The target was D,D-heptose 1,7-bisphosphate phosphatase.

Target sequence: MANRAIFLDRDGTMAIDVPYCSRPEDFELFPNTASAIKLLNEHDYKVIVITNQSGVARGYFTEDTLGRIHQKMLGKLAEEGARIDGIYYCPHHPNDNCECRKPKPKMVMQAVSEHDIDLKQSFMVGDKPLDIQLGKNVGCRTVLIPANTGETKVEPGSPDYTASDLLQAALWIINQK

Starting minibinder sequence: MDERRVEVDGRTFTVYAVGKNVYLVNVTDPDGSRPRQLVIYKDGPLSDETAAAYIRKALEKAR

The predicted pose of the binder on its target:
């Protein structure tokens, strides 16, 4: 039996969006992130982080630094009993025309292969239209957590649900068939 | 700092300890493509041999 998964954006979805966050001390999860993830864990969802991290290609921080930021993230989640099953990131510049930068599907499809995921039973959760587009590109259901940023002038993708935060998204997800 | 280096098939990987039972590993394919982070949950200490086994398995699955 293939697994169900929740694909999560990091910045603006799990954590306060700090542009090009380059230090662990600047990384901060939203208050309800751990509770939301723990709820998903308890309902047998794999929880997979999918994040664009162009700061690597831009030279603002290294992949080792990204590892240290994610060490803090995982530590905070573990204090609350929440678990992450994998982290996939795109280190490329937007102009590199790589295969992995969201909304291109490669990071999700790699997670599908490595975690034996059934996309039809899975959800994409993010705060930007590109996350909704990614979910539609790969064929999973979509949840938007609206960001109050206005950074992107992309038309909304018509998400399957719009939630005020990750905990509300998780509560809706666990009640779906 | 709770980081260390583990060698697998002539390649070096950084393993970050996250408390006592969670570990994070930066992984790429041999050509440097497909970067991702493996999360390992293991009660008790993670030996270099066991970490190498997890890393080797992830590289095999990524084909």
């Amino acid at each position: 039996m293939a697994n169900r998964a929740i694909f999560l954006d990091r910045d603006g979805t799990m954590a306060i969006d700090v542009p090009y966050c380059s230090r662990p001390e600047d990384f901060e999860l939203f208050p309800n992130t751990a509770s939301a993830i723990k709820l998903l864990n308890e309902h047998d969802y794999k929880v997979i982080v999918i994040t664009n991290q162009s700061g690597v290609a831009r030279g603002y921080f290294t992949e080792d630094t990204l590892g240290r930021i994610h060490q803090k993230m995982l530590g905070k989640l573990a204090e609350e009993g929440a678990r992450i099953d994998g982290i996939y990131y795109c280190p490329h510049h937007p102009n590199d025309n790589c295969e992995c930068r969201k909304p291109k599907p490669k990071m999700v499809m790699q997670a599908v292969s490595e975690h034996d995921i059934d996309l039809k039973q899975s959800f994409m959760v993010g705060d930007k239209p590109l996350d909704i587009q990614l979910g539609k590109n790969v064929g999973c259901r979509t949840v938007l957590i609206p960001a109050n940023t206005g950074e992107t002038k992309v038309e909304p993708g018509s998400p399957d649900y719009t939630a005020s935060d990750l905990l509300q998204a998780a509560l809706w997800i666990i009640n779906q068939k | 700092m709770d980081e260390r280096r583990v060698e697998v098939d002539g390649r070096t990987f950084t393993v970050y300890a996250v408390g006592k039972n969670v570990y994070l590993v930066n992984v790429t394919d041999p050509d440097g493509s497909r970067p991702r982070q493996l999360v390992i949950y293991k009660d008790g200490p993670l030996s270099d041999e066991t970490a190498a086994a997890y890393i080797r398995k992830a590289l095999e699955k990524a084909r």

All structures and binding outcomes described here were computed, not measured by experiment.

## Trial 1: positions 34 and 36

The binder received R to D at position 34 and R to Y at position 36. Loop residue R34 had lain against target K106 and Q110, while R36, on strand 4, touched target Y88 and Q110 and formed a salt bridge with E114. The variant was predicted to bind far more loosely than the starting design, which remained the current lead. D34 paired with target K106, but Y36 only rested against Y88 and E114. Losing positive charge near E114 may have been costly, although neither mutation was tested alone.

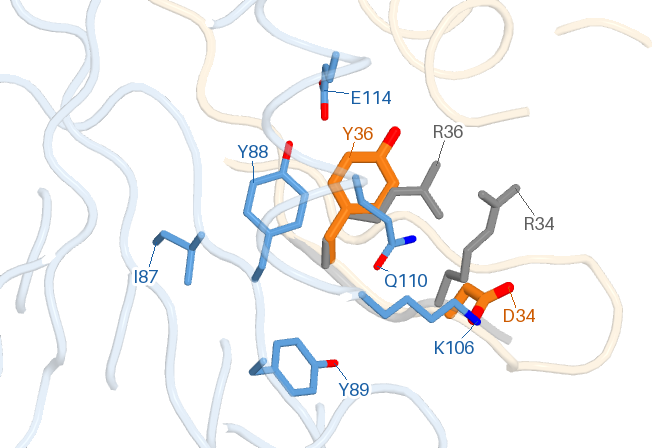
R34D and R36Y near target Y88, K106, Q110 and E114, with old side chains gray, new ones orange and target residues blue. Only one of the repeated predictions is pictured each time, with dashes for its possible hydrogen bonds; the description keeps to bonds found in a majority of the models.

## Trial 2: positions 36 and 37

R to E at position 36 was combined with Q to D at position 37. Next to the salt-bridging R36, binder Q37 had hydrogen-bonded to target H70, touched I87 and Y89, and paired backbones with I87. The variant was expected to fall far short of the current lead. It could not be placed reliably on the target, perhaps because the new acids faced target E114 and the nonpolar I87.

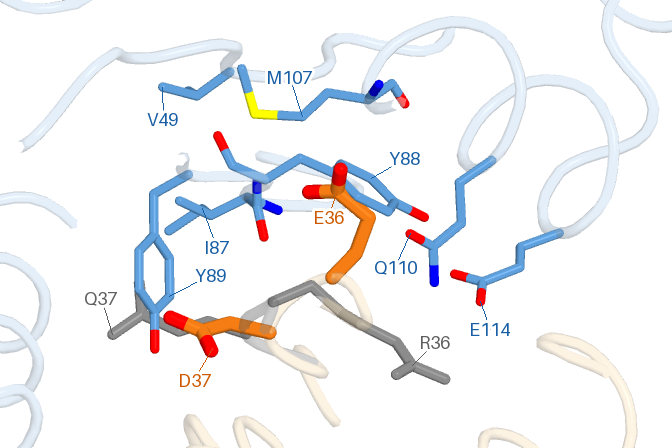
Q37D and R36E, overlaid on the earlier design's pose, near target I87, Y88, Y89 and E114.

## Trial 3: position 41

The mutation was Y to R at position 41, on strand 4, where tyrosine had contacted target R83 and I84 and hydrogen-bonded to the I84 backbone. Predicted affinity held roughly steady, and the lead was unchanged. R41 kept that bond and formed a salt bridge with target D85, but its closeness to the positive R83 may have cancelled the gain.

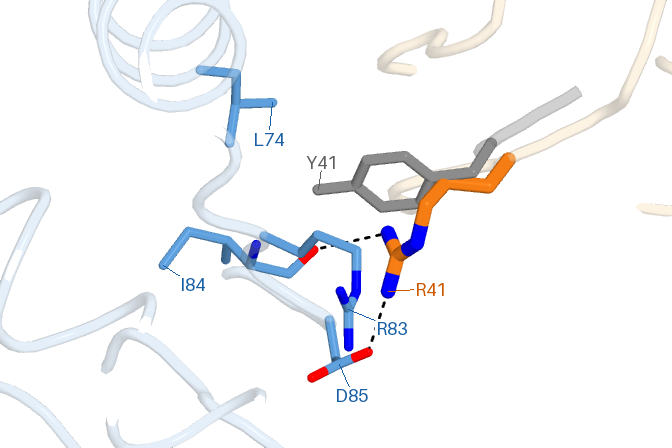
Y41R beside target R83, I84 and D85.

## Trial 4: positions 16 and 17

Strand 2 received Y to W at position 16 and A to G at position 17. Y16 had hydrogen-bonded to target D64 and lain along R68 and Q71, and the A17 backbone bonded to Q71. The pair had essentially no modelled effect on binding and was not kept. W16 touched only Q71, while G17 preserved the backbone bond, suggesting that the tyrosine's bond to D64 was dispensable.

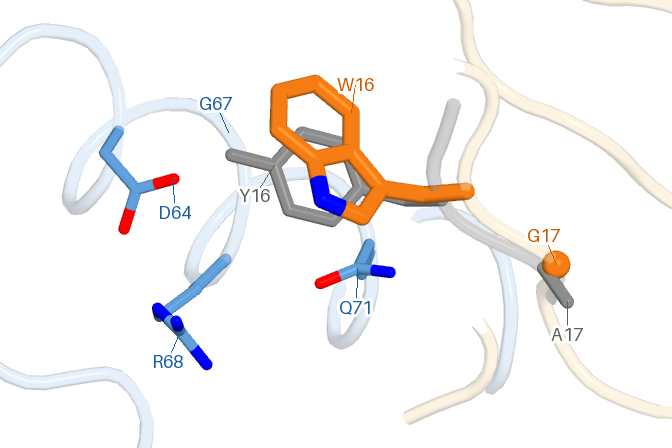
Y16W and A17G near target D64, R68 and Q71.

## Trial 5: position 41

Y to W at position 41 replaced the tyrosine that met target R83 and I84. Interaction with the target was predicted to be disfavoured, and the mutation was dropped. W41 reached target A78 and retained the bond to I84, but binder Y16 lost contact with R68 and A17 its bond to Q71. The bulkier ring may have shifted the binder.

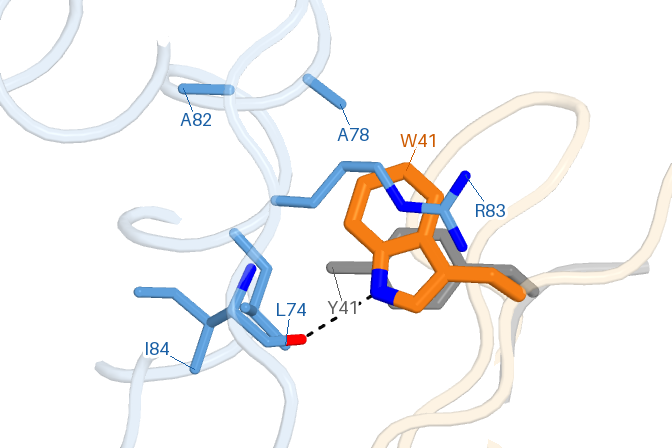
Y41W among target A78, R83 and I84.

## Trial 6: position 35

P to V at position 35 altered a loop residue resting on target Y89 and P91. The model indicated weaker binding, so proline stayed. V35 kept both contacts and added a backbone hydrogen bond with Y89, so its contacts did not explain the decline. Proline's rigidity may have helped hold the loop in shape.

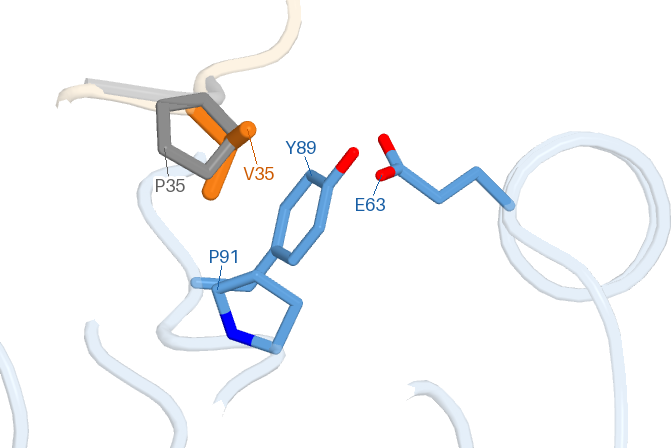
P35V against target Y89 and P91.

## Trial 7: position 62

A to G at position 62 removed a methyl group near the binder's C terminus, where alanine had touched target E114. The variant was predicted to bind about as before and was set aside. G62 only grazed target S113, which suggested that the alanine contact had contributed little.

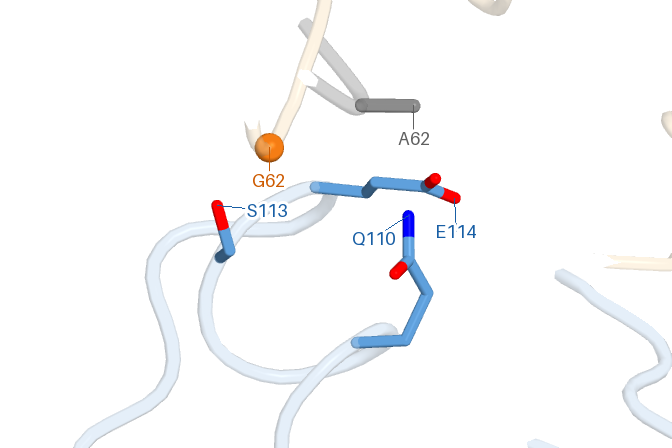
A62G near target S113 and E114.

## Trial 8: position 39

V to Y at position 39 changed a strand 4 residue lying against target L74 and I87. The variant was expected to bind far less well than the current lead, and no dependable binding pose emerged. Tyrosine was probably too large for this closely fitted hydrophobic site.

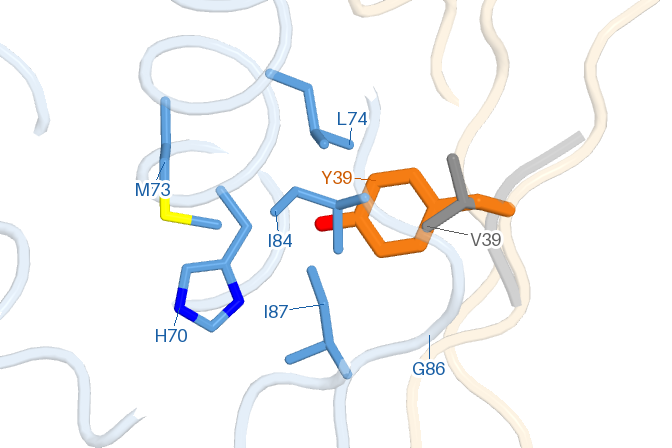
V39Y, overlaid on the earlier design's pose, near target H70, L74, I84 and I87.

## Trial 9: positions 3 and 36

E to M at position 3 accompanied R to E at position 36. E3, on strand 1, had formed a salt bridge with target R68, as R36 had with target E114. Predicted affinity fell sharply, and both mutations were discarded. M3 hardly reached R68, and E36 set a negative charge beside E114. Binder R34 took up a bridge to E114, but this apparently could not offset the combined changes.

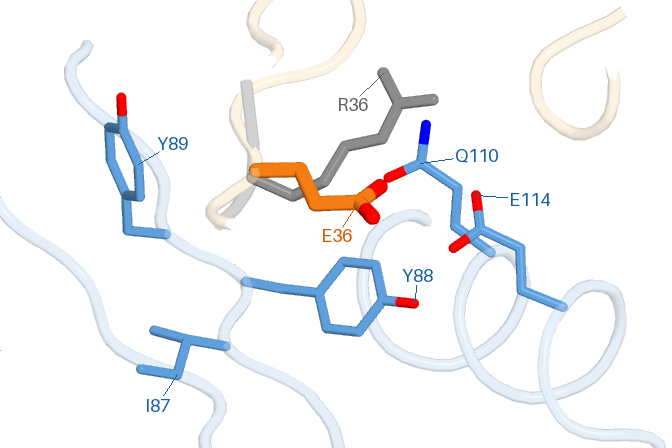
R36E near target Y88, Q110 and E114.

## Trial 10: positions 18 and 41

This trial paired V to Q at position 18 with Y to F at position 41. V18, on strand 2, had contacted target Q71 and L74, and Y41 had bonded to the target I84 backbone. The combination was computed to be strongly unfavourable, with no well-defined pose. Either a polar amide against L74 or the missing tyrosine hydroxyl could have been responsible.

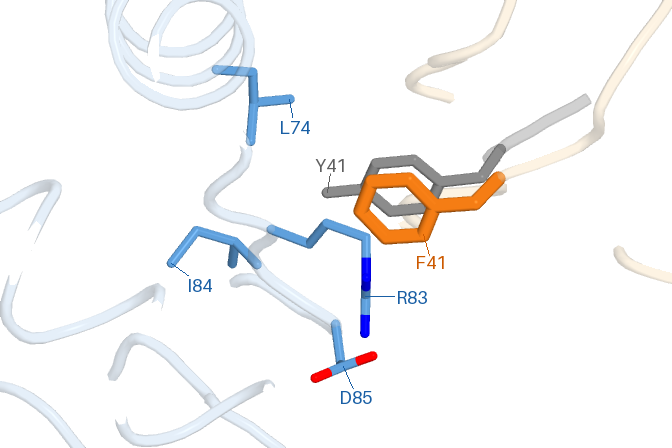
Y41F near target L74, R83 and I84.

## Trial 11: position 16

Y to F at position 16 removed the hydroxyl from a residue that had bonded to target D64 and touched R68 and Q71. Binding was predicted to be favoured, and the variant became the current lead. F16 lay along target D64, G67, R68 and Q71, while binder D2 and N26 gained hydrogen bonds to Q71 and D64, respectively. The plain ring probably settled more closely on the helix, where G67 has no side chain to obstruct it.

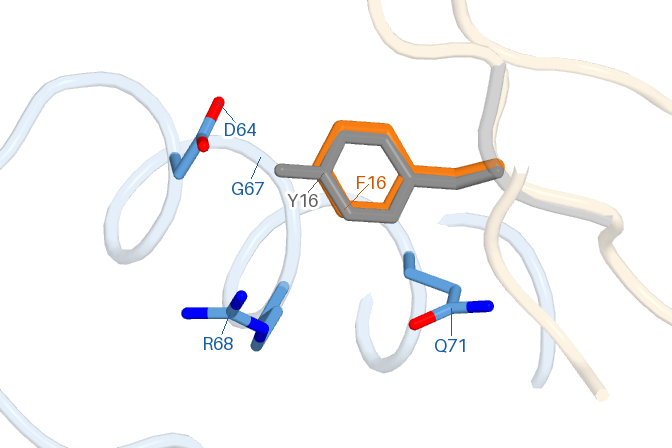
Y16F along target D64, G67, R68 and Q71.

## Trial 12: positions 16 and 36

The new lead received F to W at position 16 and R to P at position 36. F16 had covered the target helix from D64 to Q71, and R36 had touched target Y88 and bridged to E114. Modelled binding was far poorer, so the lead stood. W16 lost contact with D64, and P36 retained only Y88. Since tryptophan had been tolerated in trial 4, proline was the likelier cause, as it removed the salt bridge and could distort the strand, but this was not isolated.

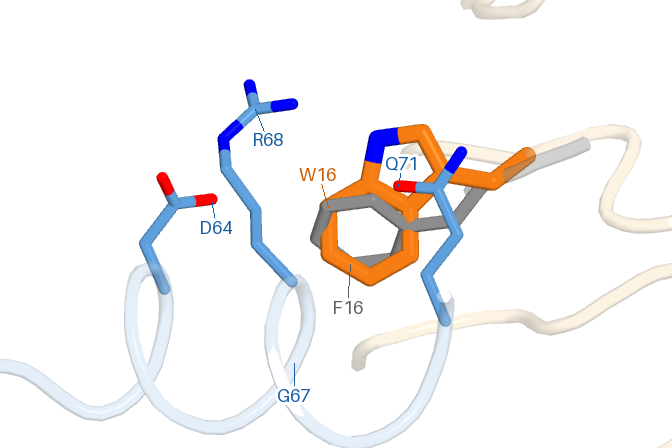
F16W near target D64, G67, R68 and Q71.

## Trial 13: position 17

A to V at position 17 enlarged a residue whose backbone bonded to target Q71. The variant was predicted to bind about as tightly as the lead and was not adopted. V17 made the same bond, consistent with a contact that depended little on the side chain.

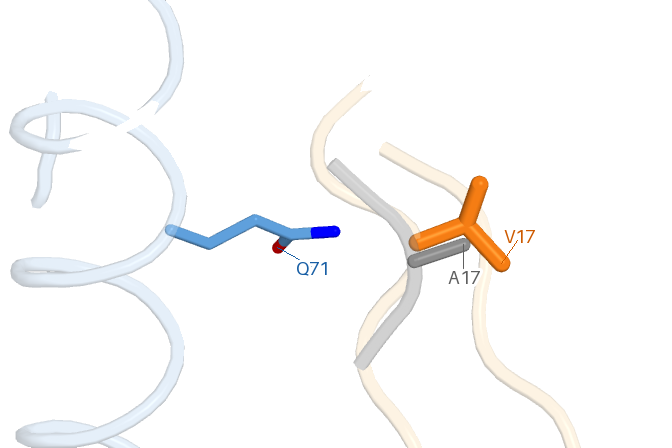
A17V beside target Q71.

## Trial 14: positions 37 and 39

Strand 4 received Q to F at position 37 and V to P at position 39. Q37 had bonded to target H70 and touched I87 and Y89, and in the current lead V39 contacted target L74, I84 and I87. The variant was expected to surpass the lead, and replaced it. F37 gave up the H70 hydrogen bond but kept the backbone pairing with I87 and extended its packing to L66 and G67. P39 fitted against L74, I84, D85 and G86, and binder N26 and P35 gained bonds to target Y89. Fuller nonpolar packing probably helped, though the two contributions could not be separated.

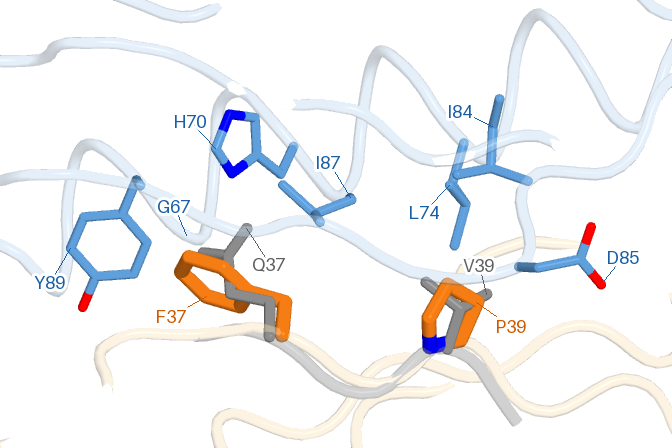
Q37F and V39P among target G67, H70, L74, I84, I87 and Y89.

## Trial 15: positions 17 and 42

A to V at position 17 was combined with K to T at loop position 42. Neither residue contacted the target consistently in the current lead. Predicted affinity rose, and both mutations were carried forward. V17 restored the backbone bond to target Q71, while T42 made no lasting contact. Binder D2, E3 and F16 regained contacts with target Q71, R68 and G67, respectively. Valine may have steadied strand 2, but it had been neutral in trial 13, so the gain could have depended on T42 or the altered strand 4.

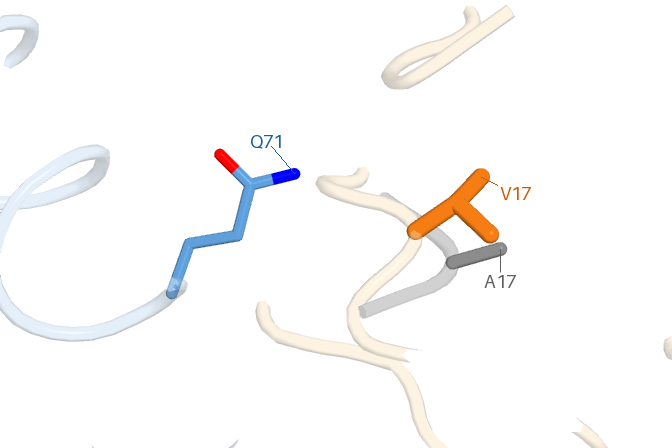
A17V in the F37 and P39 background, beside target Q71.

## Trial 16: position 3

E to Q at position 3 neutralised a residue that bridged to target R68 but also lay near the acidic D64. The computed effect on binding was negligible, and glutamate was retained. Q3 hydrogen-bonded to R68, so relief from repulsion may have balanced the lost salt bridge.

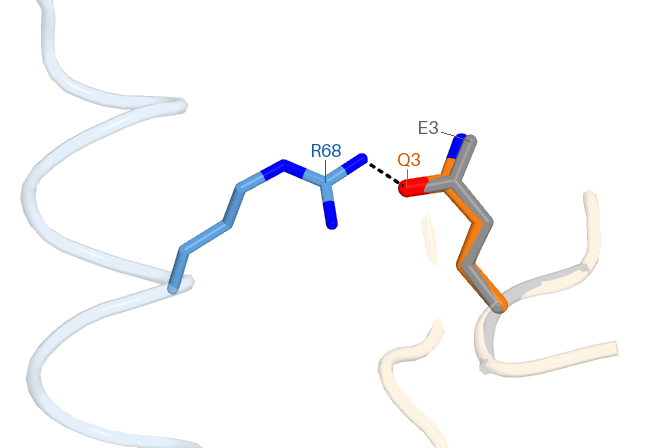
E3Q beside target R68.

## Trial 17: positions 14 and 34

T to Y at position 14, on strand 2, accompanied R to L at position 34. T14 had no stable target contact, whereas R34 now touched target Q110 and bridged to E114. Interaction was predicted to be strongly disfavoured, and neither mutation was kept. Y14 likewise found no partner. L34 packed against target C100, K106, M107 and Q110, but the salt bridge vanished, as did binder P35's backbone bond with Y89. These losses may have outweighed the new packing, though an indirect effect of Y14 remained possible.

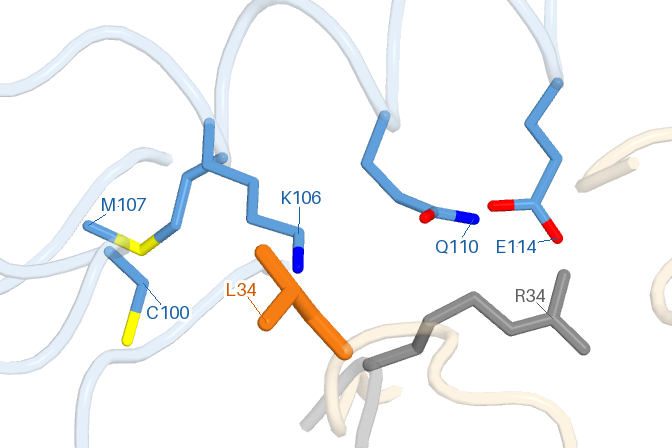
R34L among target C100, K106, M107, Q110 and E114.

## The resulting design and the target's preferences

The best design came from trial 15 and carried F16, V17, F37, P39 and T42. It was predicted to bind far better than the starting design, with a confidently modelled interface.

Final sequence: MDERRVEVDGRTFTVFVVGKNVYLVNVTDPDGSRPRFLPIYTDGPLSDETAAAYIRKALEKAR

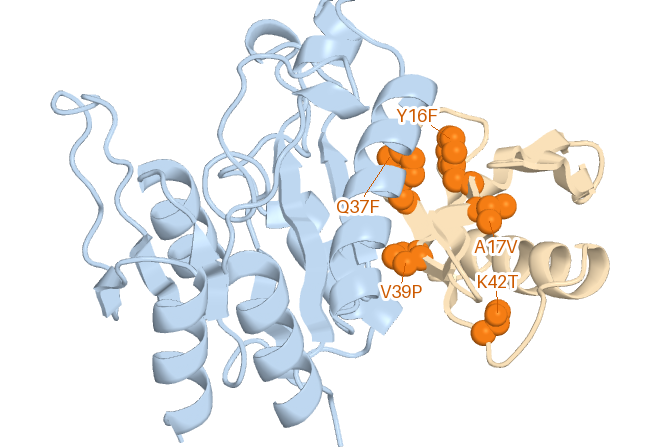
The final complex, with the target pale blue, the binder pale orange and side chains that differ from the start as orange spheres.

The predictions favoured nonpolar coverage of the target helix bearing G67, H70 and L74, with phenylalanine at binder positions 16 and 37 and the aliphatic V18 and L24 alongside. Backbone bonds from binder positions 17, 35 and 37 to target Q71, Y89 and I87 completed this core. Position 39 suited a compact residue, valine or, together with F37, proline. Proline was preferred to valine at position 35, and position 41 accepted tyrosine or arginine, both bonding to the target I84 backbone.

The predictions also favoured keeping arginine at binder positions 34 and 36, near target E114. Every variant that replaced either fared far worse, although each carried a second mutation. Positions 3, 17 and 62 tolerated the modest changes tried. The changes to avoid, by these predictions, were tyrosine at position 39 and tryptophan at 41 and, less certainly because they came in pairs, acids at 36 or 37, proline at 36 and glutamine at 18.